# A Nanobody Against a BIG2 Domain-Containing Protein

The starting design is a nanobody, a single antibody domain, modelled with its three CDR loops and part of its framework resting against the target, a BIG2 domain-containing protein from the Bacteroidota/Chlorobiota group.

Target sequence: MKIEMLLLTVISLFALSCSTEPEPRAHIAVFPTTMTLKVGTSRPASAIVRDYKGIAPTIVWFSRGGAVALFPVSGTLVTVTGRQVGVDAARATVSSYTVDDGFLTVTVTR

Starting nanobody: QVQLVESGGGLVQAGGSLRLSCAASGSISRFPIIGWYRQAPGKQRELVAAITNEGNTIYADSVKGRFTLSRDNAKNTVYLQMNSLKPEDTAVYYCNVTGDEEYWGQGTQVTVSS

Here is the predicted structure of the unmutated complex.
């Protein structure tokens, strides 16, 4: 009686405590994370969604300032073009709030 | 740590073709972006084409439809097929790999005569 009850209690406790560790957060890895461009020149940047369950959402790119142009604005590969001297950022994002954004810092020089 | 060796450059008549190769001393799959750049005398170095591990490509407008970028992961090699060459394509062509680190090759000369 006691041994059977202890065994059931241990099994139930083990089943209830058998939660897995939290999965790593889904995020966007950007390559490179920094770049330097002269005005009128271009370099590529890429991004990929990491640690996402299921089909990865489409990446969309935004510039924060006016120093760079980005083309195309969606997908894993973008051309970054220097437009004017300054420091700017390109943000890679998806529609899911559970995916942390990726960032690229761009310095544009003469 | 990674060496890139370009080959396949040379002298060609306008309208001709060349195939450039970039051989890497290590696995190219560890670099998210592999690209070709070119620099003509007195000009800034410009992006020609780039490819990702997934095979996505971008091209400069001046070479679209004439140049094709491809990769052979088994040989750690990236290729640039250059068709319908023009004198304006004359430059030193450089291979580049980009990720957390960036590496350049030594360059290979392409000369297109009219």
């Amino acid at each position: 009686m006691k041994i059977e009850m202890l065994l059931l209690t241990v099994i139930s406790l083990f089943a209830l405590s058998c939660s897995t560790e939290p999965e790593p957060r889904a995020h966007i890895a950007v390559f490179p994370t920094t770049m330097t461009l002269k005005v009128g020149t271009s370099r590529p940047a890429s991004a990929i969604v990491r640690d996402y369950k299921g089909i990865a959402p489409t990446i969309v790119w935004f510039s924060r300032g006016g120093a760079v142009a980005l083309f195309p604005v969606s997908g894993t590969l973008v051309t970054v073009t220097g437009r004017q001297v300054g420091v700017d950022a390109a943000r890679a994002t998806v529609s899911s709030y559970t995916v942390d954004d990726g960032f690229l810092t761009v310095t544009v020089t003469r | 740590q990674v060496q890139l060796v370009e080959s396949g450059g040379g002298l060609v008549q306008a309208g001709g073709s060349l195939r450039l190769s970039c051989a890497a001393s290590g696995s190219i799959s560890r670099f998210p972006i592999i690209g070709w750049y070119r620099q003509a005398p007195g000009k800034q170095r410009e992006l020609v084409a780039a490819i990702t591990n997934e095979g996505n490509t971008i091209y400069a407008d001046s070479v679209k439809g004439r140049f094709t970028l491809s990769r052979d992961n088994a040989k750690n090699t990236v290729y640039l097929q250059m068709n319908s060459l023009k004198p304006e394509d004359t430059a030193v062509y450089y291979c580049n790999v980009t990720g957390d680190e960036e590496y350049w090759g030594q360059g290979t000369q392409v000369t297109v005569s009219s």

Residues are numbered sequentially along each chain, not by an antibody scheme. The structures and the effects on binding are all computed predictions, plausible but not measured.

Much of the interface gathers around the target strand running from Arg43 to Ser46. In the binder's CDR1, Ile33 lies across target Pro44, Ala45 and Ser46, while the neighboring Pro32 meets target Phe31. From the framework, Leu47 rests on target Arg43 and Pro44, and Gln44 on target Lys38 and Thr41.

In CDR2, Ala50 touches target Pro44, Thr52 touches target Leu77, Ile58 spans target Pro44, Leu77 and Thr79, and Asn56 hydrogen-bonds to target Thr76. In CDR3, Thr98 meets the target's own Pro32, and Glu102 forms a salt bridge with target Arg43.

Substitutions are always in the binder. Each variant is compared with the parent sequence, meaning the best design up to that point.

## Position 50 and CDR3

The first variant combines A50L and T98Q, which together likely disfavor complex formation. The nanobody adopts a different pose. Leu50 lies against target Leu77 instead of Pro44, and Gln98 leaves target Pro32 to touch Phe31 and hydrogen-bond to Ser46. The larger side chains may not fit the original arrangement, although neither can be blamed individually. The parent sequence is kept.

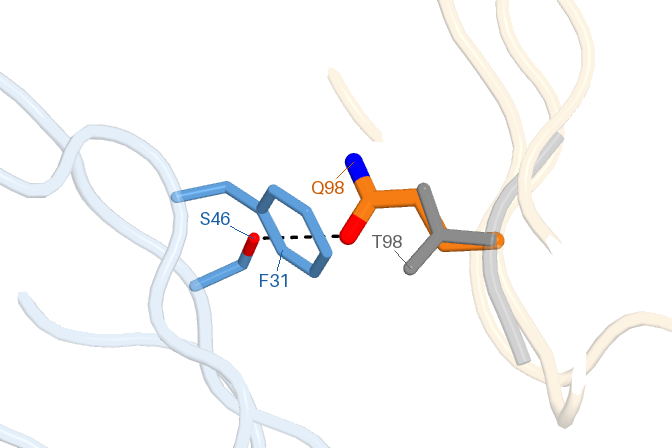
T98Q near target Phe31 and Ser46, with the old binder laid onto the new pose; in the close-ups the old side chain is gray, the new one orange and target residues blue. These views use one predicted model apiece and draw its polar contacts as dashes; only those that persist from model to model count as bonds in the text.

On this prediction, A50G with E102K would make binding far weaker. No reliable pose emerges, so only the original contacts can guide interpretation. Glycine removes the methyl group that touches target Pro44, and lysine puts a positive charge where glutamate pairs with the positive target Arg43. Either could be costly, and neither is kept.

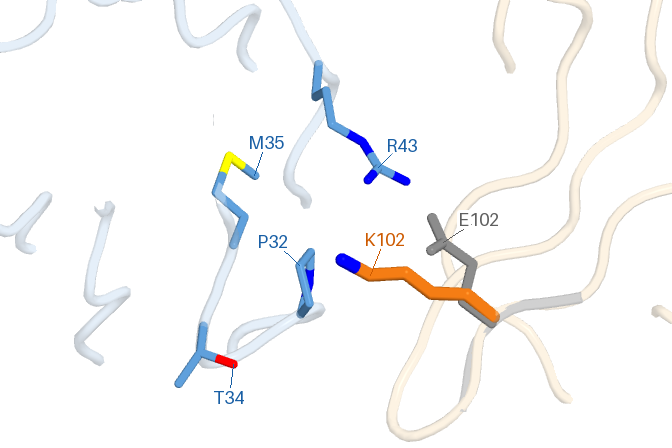
E102K laid onto the parent's pose, with target Pro32, Thr34, Met35 and Arg43.

Next comes A50H alone, and predicted affinity is again much worse. The model cannot place this variant with any certainty either. Alanine fits against target Pro44 with just a methyl group, so a bulky, polar imidazole ring probably has too little room. Ala50 stays.

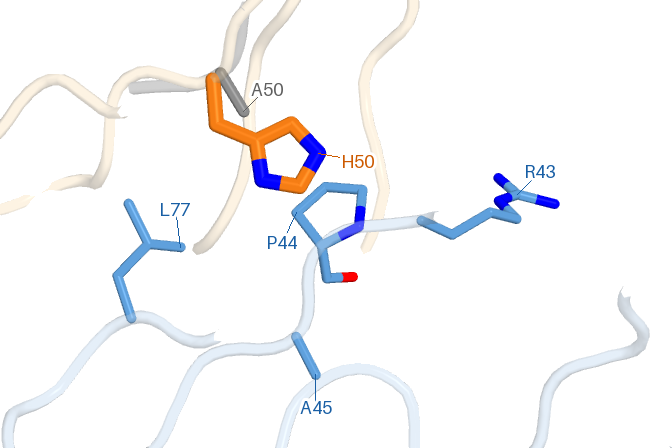
A50H laid onto the parent's pose, with target Arg43, Pro44, Ala45 and Leu77.

## CDR2 and its neighbors in CDR1 and CDR3

The pair T52D and T98M counts as a gain for predicted binding. Asp52 keeps threonine's contact with target Leu77 and adds a hydrogen bond to target Thr76, whose hydroxyl is a natural partner for a carboxylate. Met98 still touches target Pro32 and now reaches Pro44 too, as suits a long, flexible, nonpolar side chain among proline rings. Either substitution or both may be responsible, and both enter the parent sequence.

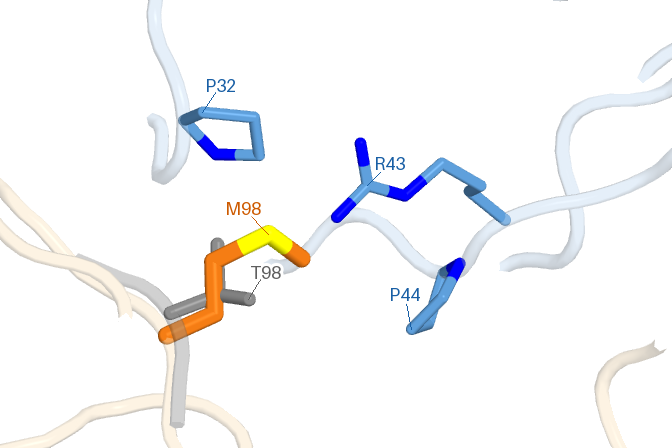
T98M with target Pro32, Arg43 and Pro44.

The model suggests that D52V leaves affinity lower than before. Valine still rests on target Leu77 but cannot form the hydrogen bond to target Thr76. Because only this residue changes, the comparison argues that aspartate's polar group is useful here, and Asp52 is retained.

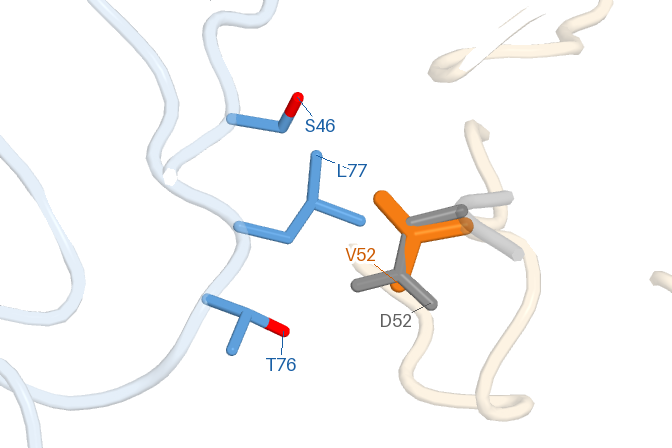
D52V with target Ser46, Thr76 and Leu77.

Computed affinity after I33Q also turns out lower. Where isoleucine covers target Pro44, Ala45 and Ser46, glutamine touches Pro44 and hydrogen-bonds to Ser46 and the backbone of target Phe31. Elsewhere, binder Asn56 gains contact with target Leu77, while Met98 loses target Pro44. The new hydrogen bonds apparently do not repay the lost nonpolar fit, perhaps because an amide must give up water to make them. Ile33 stays.

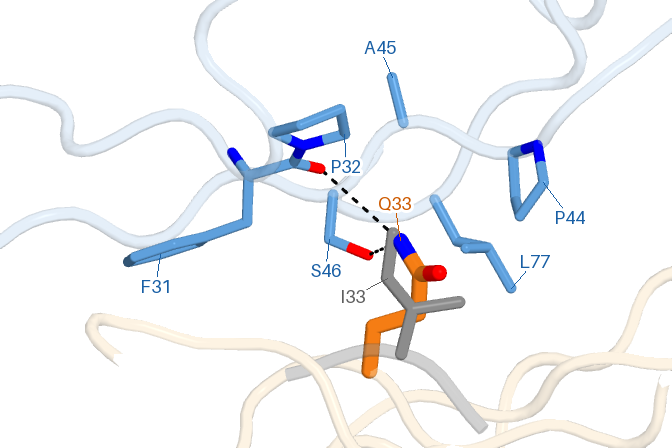
I33Q with target Phe31, Pro32, Pro44, Ala45, Ser46 and Leu77.

E54I likely leaves complex formation about the same. In this parent, Glu54 of CDR2 only brushes target Ile48 and Thr76, and isoleucine only brushes Thr76. With so little contact, exchanging a charge for a hydrocarbon seems to matter little. The parent keeps glutamate.

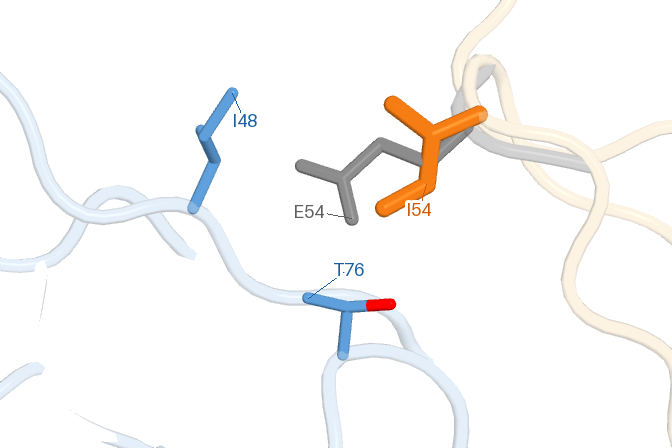
E54I with target Ile48 and Thr76.

## The CDR2 face over target Pro44 and Leu77

Together, A50N and I58Y would make binding far weaker, on this prediction. Asn50 still touches target Pro44, but brings a polar amide to a nonpolar contact. Tyr58 retains target Thr79 while losing isoleucine's contacts with Pro44 and Leu77, and binder Leu47 also comes away from target Pro44. The added bulk may pry this patch apart, though the substitutions' separate effects are unknown. Both are dropped.

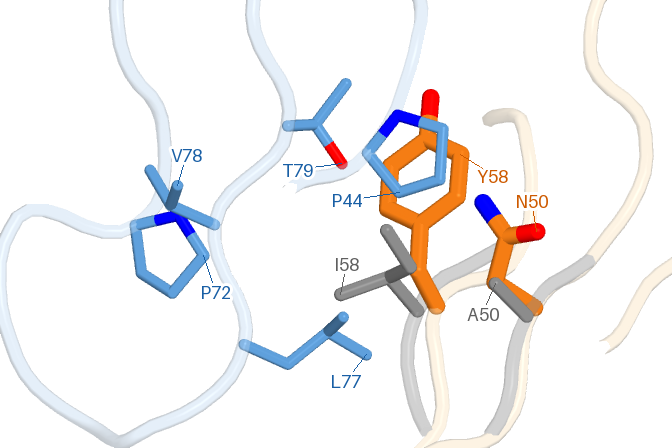
I58Y and A50N with target Pro44, Pro72, Leu77, Val78 and Thr79.

With I58V, predicted affinity improves. Valine is a methylene group smaller than isoleucine, and it keeps target Leu77 while giving up Pro44 and Thr79. The contacts alone do not explain the gain, but a smaller branched residue may let the surrounding surfaces settle more comfortably. Val58 joins the parent sequence.

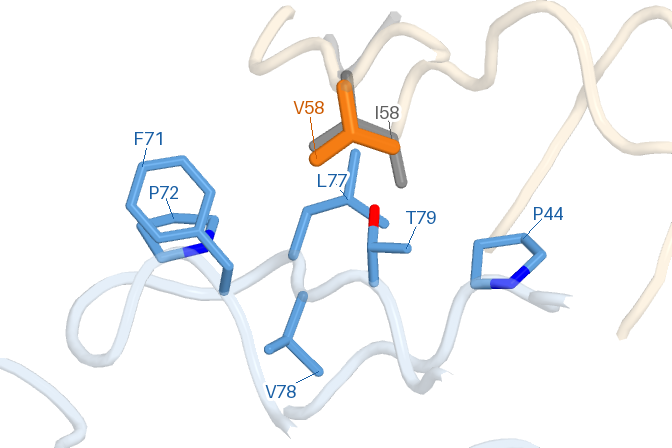
I58V with target Pro44, Phe71, Pro72, Leu77, Val78 and Thr79.

The combination of P32M and V58H counts as a loss for predicted binding. Binder Met32 keeps proline's contact with target Phe31 and extends to target Ile48. His58 leaves target Leu77 to lie against Thr79 and hydrogen-bond to it. Binder Gln44 and Asn56 also pick up contacts, with target Lys38 and Leu77 respectively. These additions may be outweighed by the loss of valine's fit or of proline's stiffening of CDR1. The parent is unchanged.

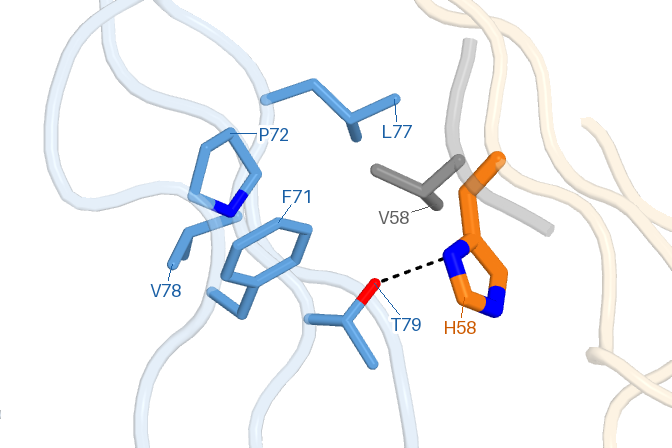
V58H with target Phe71, Pro72, Leu77, Val78 and Thr79.

The model suggests that N56A leaves affinity higher than before. Asparagine's hydrogen bond to target Thr76 disappears, and alanine merely grazes Thr76 and Leu77. Nearby, however, binder Asp52 gains a hydrogen bond to target Ser46, and Glu54 settles against target Ile48. Trimming this side chain plausibly lets its neighbors seat better, which shows why a substitution must be judged beyond its own contacts. Ala56 is carried forward.

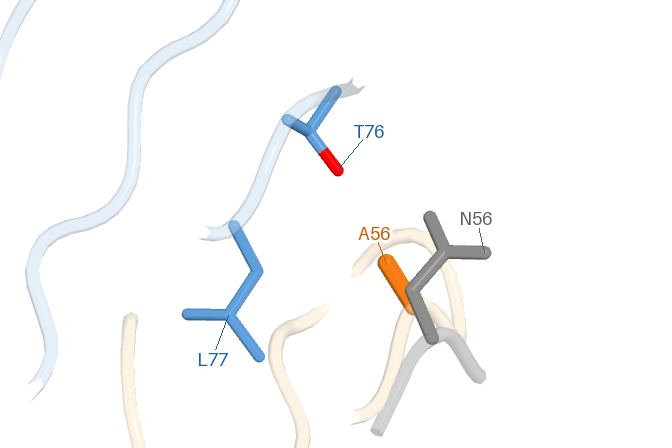
N56A with target Thr76 and Leu77.

## Around target Arg43 and Leu77

Computed affinity following E102N turns out lower. The neutral amide cannot form the salt bridge with target Arg43 and finds no lasting partner. Binder Tyr37, a framework residue that in the parent lies against Arg43 and hydrogen-bonds to it, loses both interactions, and Asp52 loses its bond to target Ser46. Binder Ile33 and Met98 gain contact with target Phe31, evidently without compensating. Glu102 may therefore hold the arginine in place for Tyr37 as well as matching its charge, and it is retained.

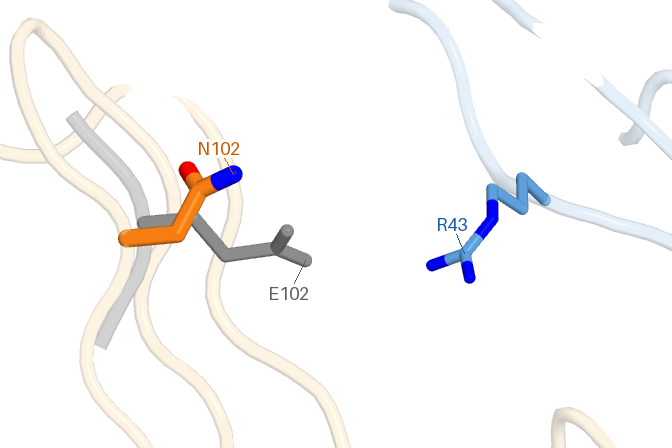
E102N with target Arg43.

T57Y likely disfavors complex formation. Both threonine and tyrosine at this CDR2 position make only glancing contact with target Leu77, and binder Gln44 gains contact with target Lys38. These contacts offer no explanation for the decline. Thr57 stays.

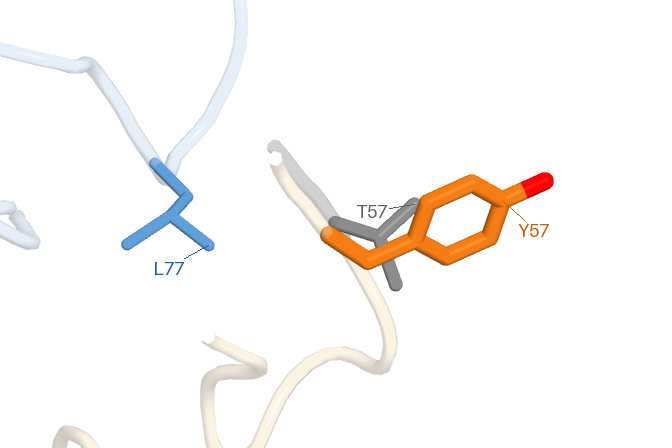
T57Y with target Leu77.

## CDR1 and CDR2 beside target Ser46

On this prediction, I33W would make binding far weaker. In the current parent, Ile33 touches target Leu77 as well as Pro44, Ala45 and Ser46. Tryptophan keeps only Pro44 of these and hydrogen-bonds to the backbone of target Phe31. Although binder Leu47 gains target Ser42, Tyr37 loses its hold on target Arg43 and Asp52 its bond to target Ser46. The large indole seems to disturb the interface well beyond its own site, and it is not kept.

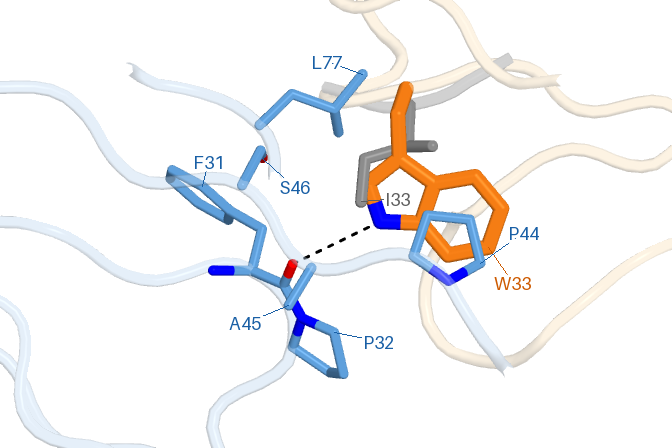
I33W with target Phe31, Pro32, Pro44, Ala45, Ser46 and Leu77.

With I33M, predicted affinity also worsens sharply. Methionine touches the same target residues as isoleucine, and the only contact lost is between binder Met98 and target Pro44, which hardly accounts for so large an effect. Taken with glutamine and tryptophan, the result suggests that isoleucine's compact, β-branched shape matters, and that being nonpolar is not enough. Ile33 remains.

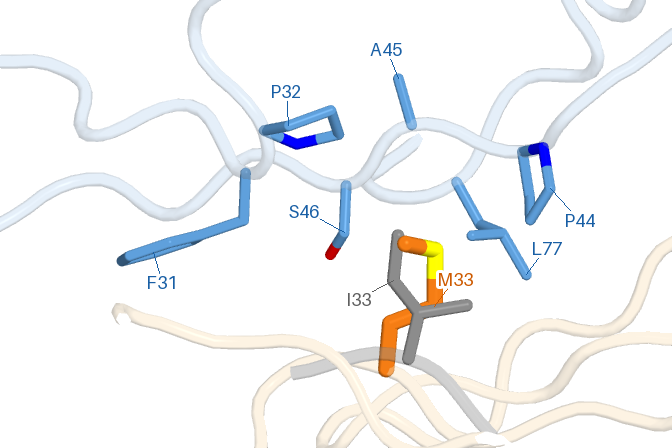
I33M with target Phe31, Pro32, Pro44, Ala45, Ser46 and Leu77.

E54T counts as roughly neutral for predicted binding. Glutamate rests on target Ile48 and Thr76, whereas threonine gives up Ile48 and both touches and hydrogen-bonds to Thr76. Binder Leu47 also gains target Ser42. The exchange appears even, consistent with the tolerance seen for isoleucine here, and the parent keeps Glu54.

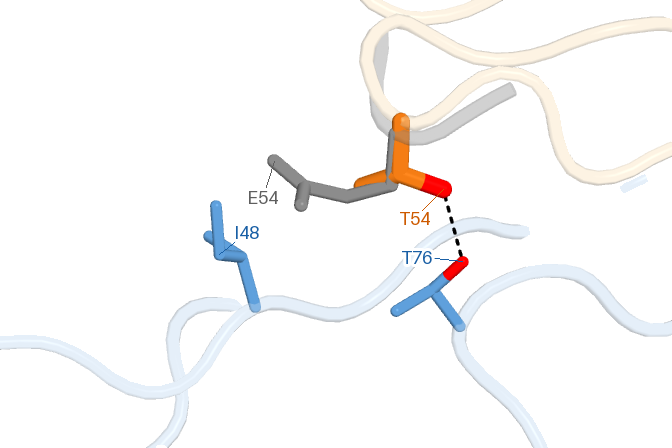
E54T with target Ile48 and Thr76.

## The resulting design

The best design carries T52D, N56A, I58V and T98M. It is predicted to bind far better than the starting nanobody, and its interface is modelled with confidence.

Final sequence: QVQLVESGGGLVQAGGSLRLSCAASGSISRFPIIGWYRQAPGKQRELVAAIDNEGATVYADSVKGRFTLSRDNAKNTVYLQMNSLKPEDTAVYYCNVMGDEEYWGQGTQVTVSS

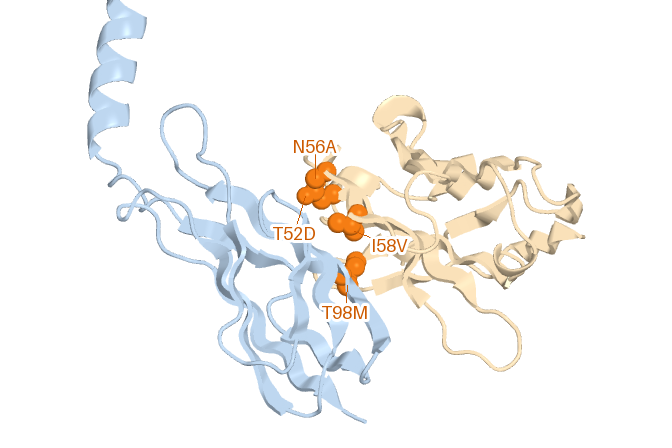
The whole final complex, with the target pale blue, the binder pale orange and the side chains that differ from the start as orange spheres.

## What this target wants from a binder

The predictions favor compact nonpolar side chains over the patch formed by target Pro44, Ala45 and Leu77: isoleucine at binder position 33, alanine at 50 and valine at 58. Binder Leu47 and Met98 add to the packing around target Pro44, and binder Pro32 covers target Phe31, though none of these is tested alone.

Around that patch, the model favors well-placed acidic residues. Binder Glu102 pairs with target Arg43, supported by Tyr37, and Asp52 hydrogen-bonds to target Ser46 and Thr76. Alanine is preferred to asparagine at binder position 56, while position 54 accepts glutamate, isoleucine or threonine about equally.

The predictions argue against replacing binder Ile33 with longer or bulkier residues, removing the carboxylate at 52 or 102, or placing tyrosine at 57. Every variant with a changed residue at 50 or a ring at 58 also fares worse, although most carry a second substitution. On this surface, a close fit appears to count for more than extra bulk or an extra hydrogen bond.